Engineer: A loop tyrosine, beside a helical patch of leucine, valine and phenylalanine, marks this site on a bacterial PfkB-domain carbohydrate kinase. The target sequence is: MSDILSIGAPTVDIFIKSDSFVLDKPFIRLPYSSKQEISQSLITSGGGGTNSAVSFSRLGLKASLLSLLAQDNLSPYILSDLDQNKVDFKLSPQIKSETTDFSIIVVASDGGRTVLVNRGNSRLEASQIPWKSLTNYKYFYITSLEGNLDLLEQLVGFGLENNIKIALNPGSRELAQRQILSNFLKYVDFLLLNQQEAETLVNLKSTDFNFWTTIKTLPARVVAVTNGRQGAHIFSADQTFFSPILNTQPVDETGAGDAFGSAFVAGLFYQKNLATCLDWAIHNSASVVSHLGAKTGLLSLEQIENKN

The 71-residue minibinder starts as: MDPPNANGYTRRDRQAFKDFWKAYVRERFLRGLRRKGLSPRDFDFDDYFRRSREALGRGPTSDEFFEIFTR

Backbone model:
Amino acid sequence: MSDILSIGAPTVDIFIKSDSFVLDKPFIRLPYSSKQEISQSLITSGGGGTNSAVSFSRLGLKASLLSLLAQDNLSPYILSDLDQNKVDFKLSPQIKSETTDFSIIVVASDGGRTVLVNRGNSRLEASQIPWKSLTNYKYFYITSLEGNLDLLEQLVGFGLENNIKIALNPGSRELAQRQILSNFLKYVDFLLLNQQEAETLVNLKSTDFNFWTTIKTLPARVVAVTNGRQGAHIFSADQTFFSPILNTQPVDETGAGDAFGSAFVAGLFYQKNLATCLDWAIHNSASVVSHLGAKTGLLSLEQIENKN
Amino acid sequence: MDPPNANGYTRRDRQAFKDFWKAYVRERFLRGLRRKGLSPRDFDFDDYFRRSREALGRGPTSDEFFEIFTR
Repeated sequence: MSDILSIGAPTVDIFIKSDSFVLDKPFIRLPYSSKQEISQSLITSGGGGTNSAVSFSRLGLKASLLSLLAQDNLSPYILSDLDQNKVDFKLSPQIKSETTDFSIIVVASDGGRTVLVNRGNSRLEASQIPWKSLTNYKYFYITSLEGNLDLLEQLVGFGLENNIKIALNPGSRELAQRQILSNFLKYVDFLLLNQQEAETLVNLKSTDFNFWTTIKTLPARVVAVTNGRQGAHIFSADQTFFSPILNTQPVDETGAGDAFGSAFVAGLFYQKNLATCLDWAIHNSASVVSHLGAKTGLLSLEQIENKN
Repeated sequence: MDPPNANGYTRRDRQAFKDFWKAYVRERFLRGLRRKGLSPRDFDFDDYFRRSREALGRGPTSDEFFEIFTR
């Protein structure tokens, strides 16, 4: 029996930091033709599907992951993290011929970063999913599907037929197909966008007079728009909520959106009002950004309920 | 009467979703026929769509539909 299914491609995130990375904005410079020792490294599991699944589990939900998993030298970082955090991944296909996506995150002395992404060509497909095993989930939490709108349709349609609520944080490849994506939004219970993603979806800059009025016309039941250190807006029917961020020192913003979305949806699962859901989202995001890596700062249910 | 289900969706809402996606699959099918130089008049889309649904036990994706059709 499971409460929520997180869906999205996993990554292995390799963080490296060195004093030899010369900050020369807008560049980070590396000594050419040299060997440099790095001062810090961290290899950890990442990606919206795994980040949100782990967050849900720490928030007390029975969380599962549905993702295309490899059987390569990197997949143990992902599988070990899921197991340690009590995330069920039995529904995820594990394929020997697949490779695990990874990112190399070059951290500058001021905390800024350049991300080098390695992606395979394979993506999760509807034919690989054990649909009959999905009927008892209460939520699908859908992250990047690597542009697979066919799969998005199957997930949304399945949810409609089986009374499963849909949370969606679309990736850049889904947003590139915004006209098709917009047809799904009426059937989405929670839509999470950052400011740039919101600009892409409505085809307006956030400085445009019509931006916020157009965002309010999006047909998803609840829409959240995050704007980094400028806080977040929630729109539902005729209600609007806003919260600034907590005044914390950021260490690493990786996973902030996943922490926000997962805490908000956990609040919805526990039948909290929207103001409480937003408060949970802000606190979980603030805690994540105060630590290196996307998962270290994820709050437990006890921690998020006991905010003094 | 068209009462919403537990999640607030009426039968009309659910049917509208199915109609949207069937139209999307039809459009991709028609584009595929044009690339192959085939006439849409030679094919009963509704029959092929129904048969692929029966074969899969669910609605087909556009890629699955095209694969079944091109066997």

Analyst: That tyrosine is the target's Y187, which meets the binder's Y9, D13 and F17. Every structure and outcome here comes from prediction, with no lab measurement behind it.

Engineer: What does S62→Y do in the first trial?

Analyst: It is predicted to be tolerated, with no real change. The binder's serine in helix 3 hydrogen-bonds to the target's D150, whereas tyrosine only grazes it, so that bond seems dispensable. The starting design remains the current lead.

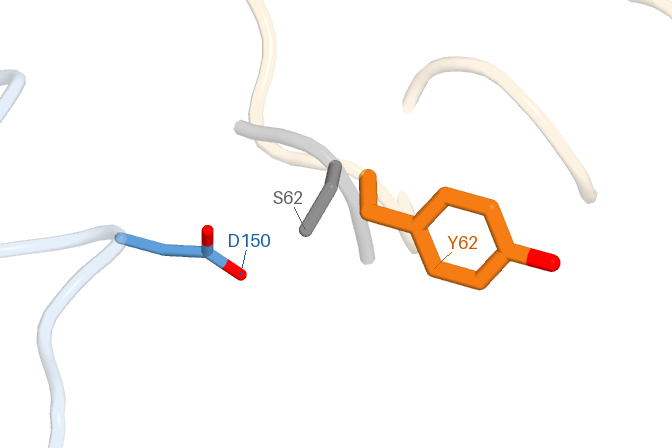
S62→Y near the target's D150, with the old side chain gray, the new one orange and target residues blue. Here and below, any dashes link polar atoms that lie close in one sampled model; some don't hold up in repeat predictions, and the text doesn't count them.

Engineer: And N7→Q together with A16→D?

Analyst: The pair is predicted to be severely damaging, leaving no reliable pose. The binder's loop residue N7 lies against the target's N163 and K165 and hydrogen-bonds to the N163 backbone, while its own backbone bonds to R221. A16, in helix 1, just brushes the target's Y187. Glutamine may overreach, or aspartate may sit badly beside the ring; the trial cannot separate them.

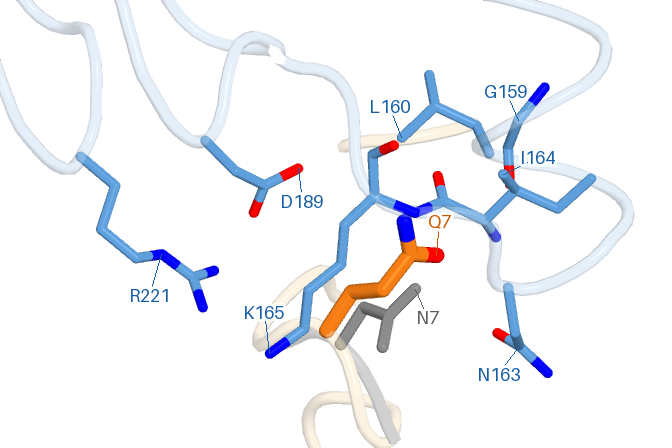
N7→Q with the target's N163, K165 and R221.

Engineer: What about D13→Y with A16→Y?

Analyst: These too are predicted to be very damaging, and the binder finds no dependable placement. D13 in helix 1 forms a salt bridge with the target's K186 and a backbone hydrogen bond to Y187. Tyrosine removes the charge, and two new rings could crowd Y187, but either mutation might be responsible.

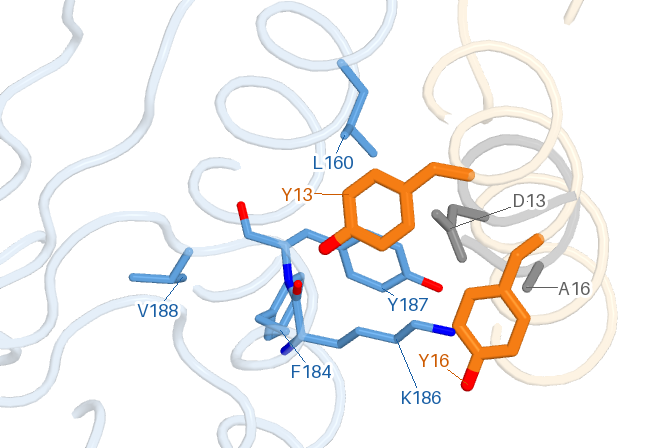
D13→Y and A16→Y laid onto the earlier pose, near the target's K186 and Y187.

Engineer: How does L56→Q fare?

Analyst: It is predicted to be advantageous and enters the current lead. Leucine in helix 2 has no lasting target contact, and glutamine only skims the target's S127. The binder's W21 gains packing on L149 but loses its hydrogen bond to E153, while its G59 and T61 let go of Q154. A polar side chain may suit this edge, though the contacts don't clearly explain the gain.

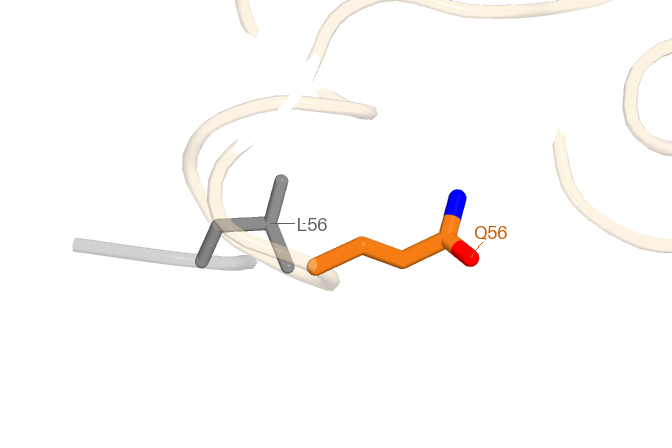
L56→Q with the old binder laid onto the new pose and no target residue close enough to draw.

Engineer: Suppose N7→D comes alone?

Analyst: That mutation is predicted to be highly damaging, with no trustworthy pose. Aspartate is about asparagine's size, but is charged and lacks its amide hydrogen-bond donor. The bond to the target's N163 backbone probably needs that donor, and if glutamine also hurts, reach may matter too.

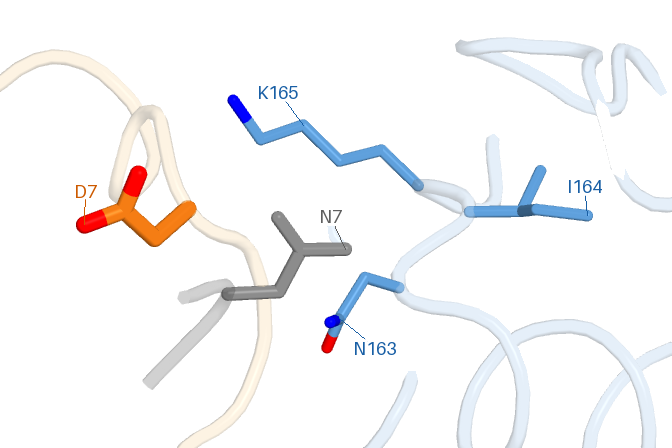
N7→D beside the target's N163, I164 and K165.

Engineer: What follows from Y9→I plus F20→L?

Analyst: Together they are predicted to be badly damaging, and no convincing complex forms. The binder's loop residue Y9 rests on the target's L160, Y187 and R221 and hydrogen-bonds to the Y187 backbone. F20 in helix 1 covers the target's I180, N183 and F184. Both rings shrink and the tyrosine hydroxyl disappears, so the blame can't be assigned.

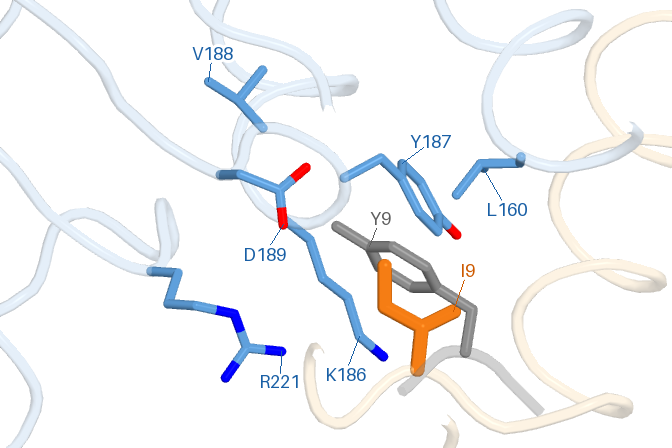
Y9→I among the target's L160, Y187 and R221.

Engineer: And K18→L?

Analyst: A heavily damaging effect is predicted, with the pose becoming uncertain. K18 in helix 1 forms a salt bridge with the target's E161, which leucine cannot do. That suggests this acidic spot favors a positive partner.

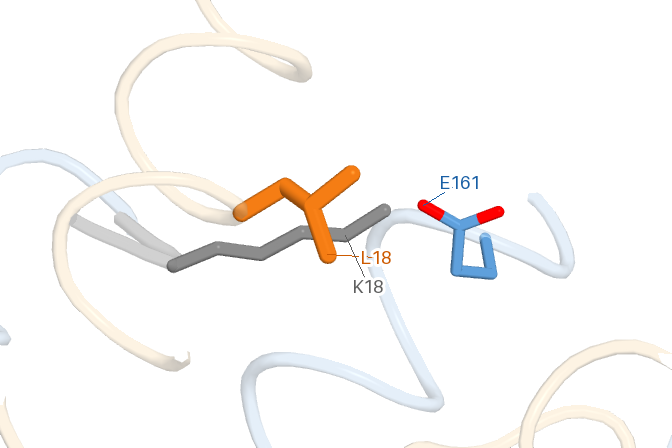
K18→L next to the target's E161.

Engineer: Where do F20→M and F49→Y take us?

Analyst: They are predicted to be strongly advantageous, and both join the current lead. Methionine keeps only the target's N183 from phenylalanine's contacts, while the binder's W21 picks up I180 and its T61 reaches E125. Position 49, in helix 2, has no consistent target contact with either residue. Flexible methionine may let W21 settle, but neither mutation can claim the credit alone.

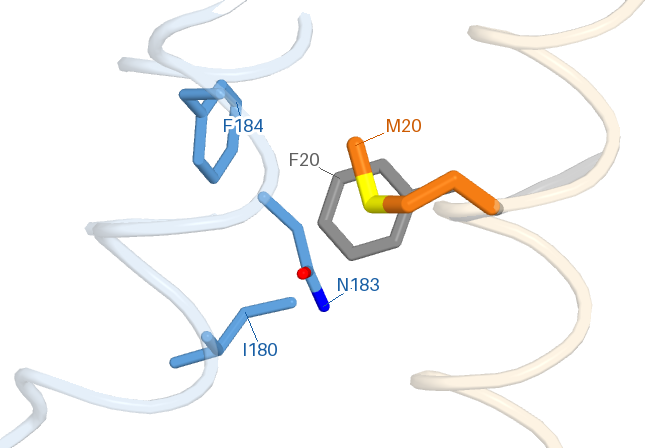
F20→M near the target's I180, N183 and F184.

Engineer: How about R14→F with R28→Y, both in helix 1?

Analyst: This combination is predicted to be markedly damaging. The binder's R14 lies on the target's L160 and pairs with E161; phenylalanine touches both but forms no salt bridge. R28 pairs with the target's D150, which tyrosine abandons. The new W21 and T61 contacts vanish too. Removing two positive charges near acidic residues is a plausible cause.

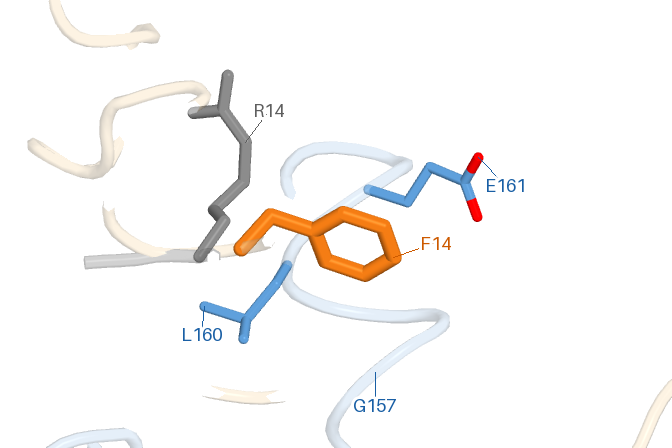
R14→F beside the target's G157, L160 and E161.

Engineer: What does P60→F bring?

Analyst: The mutation is predicted to be advantageous, so the current lead takes it on. Neither residue at this loop position keeps a target contact, and the binder's T61 slips off E125. The contacts don't explain the improvement; an effect on the binder's own loop is possible.

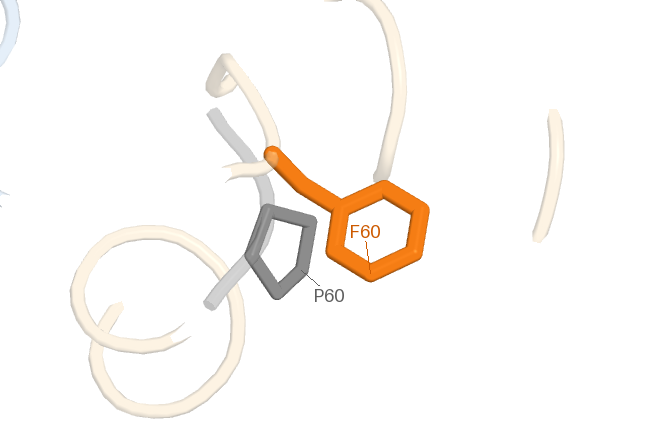
P60→F, with no target residue near enough to be drawn.

Engineer: And R28→K?

Analyst: It is predicted to be tolerated, about level with the current lead, which keeps arginine. Lysine loses the salt bridge to the target's D150, and the binder's Y9 loses its bond to the Y187 backbone. Neither link appears essential, although lysine's charge may still help at a distance.

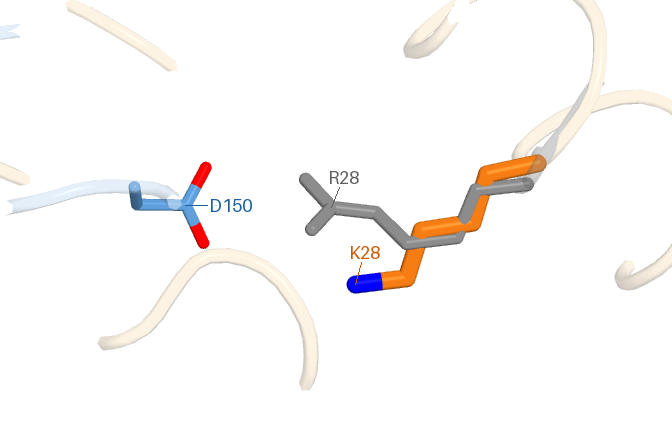
R28→K near the target's D150.

Engineer: What happens with R14→K?

Analyst: The prediction is that it is tolerated, making little difference, so arginine stays. Lysine gives up the salt bridge with the target's E161 but still rests on L160 and hydrogen-bonds to its backbone, as the binder's N5 loses that bond. Positive charge may matter more here than the exact pairing.

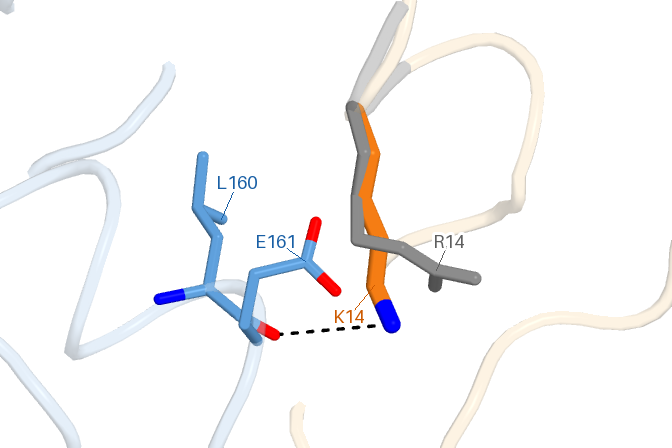
R14→K with the target's L160 and E161.

Engineer: What about F17→L with W21→I?

Analyst: The pair is predicted to be deeply damaging, with no credible pose. In helix 1, F17 nestles among the target's E153, V156, G157, L160, F184 and Y187, while W21 spans L149, D150, E153, I180 and F184. Smaller side chains probably underfill this largely nonpolar surface, though their separate effects are unknown.

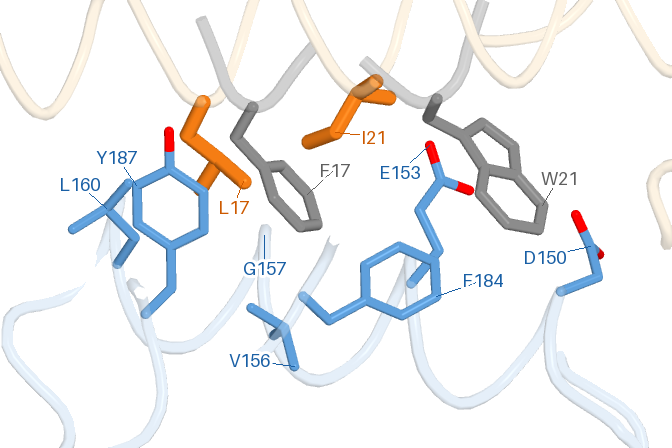
F17→L and W21→I against the target's E153, V156, L160, F184 and Y187.

Engineer: And F17→L with Q56→R?

Analyst: This is predicted to be very damaging. Leucine retains phenylalanine's contacts except with the target's G157. The binder's Q56, which by now touches D150 and hydrogen-bonds to Q154, becomes an arginine that pairs with the target's E125 and bonds to N148, but approaches the like-charged R123. The binder's R28 and S62 release D150, though W21 gains a bond to it. Poorer filling, repulsion or both could be responsible.

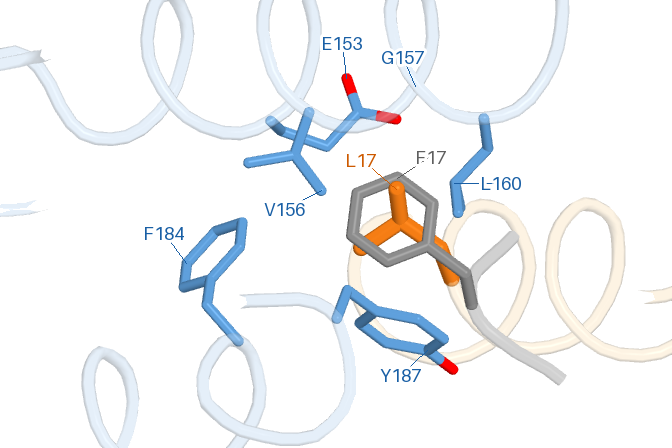
F17→L among the target's V156, G157, L160, F184 and Y187.

Engineer: Which design comes out best overall?

Analyst: The one carrying F20→M, F49→Y, L56→Q and P60→F, with a confidently predicted interface far better than the start's: MDPPNANGYTRRDRQAFKDMWKAYVRERFLRGLRRKGLSPRDFDFDDYYRRSREAQGRGFTSDEFFEIFTR

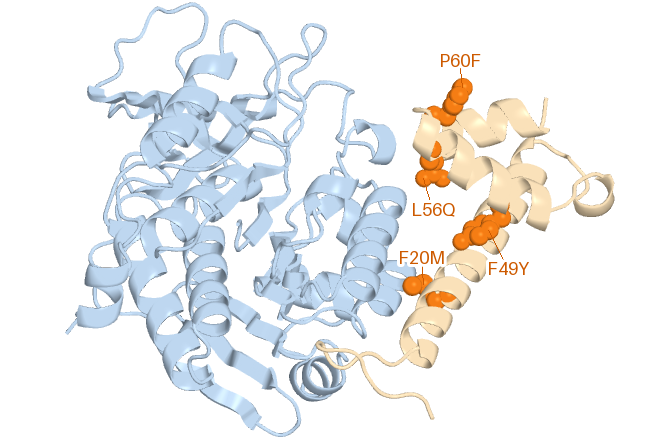
The final complex, target pale blue and binder pale orange, with side chains that differ from the start as orange spheres.

Engineer: So what does this target want from a binder?

Analyst: The predictions favor large aromatics at binder positions 17 and 21 over the target's surface around F184, with Y9 and D13 beside Y187, though those were only changed in pairs. Single mutations give firmer support to asparagine at 7 for the target's N163, lysine at 18, glutamine at 56 and phenylalanine at 60, even though K18's salt bridge is absent from the final model. The models also favor M20 with Y49, and accept arginine or lysine at 14 or 28, facing the target's E161 and D150. They argue against aspartate at 7, leucine at 18, shrinking the central rings together, and removing both positive charges at 14 and 28.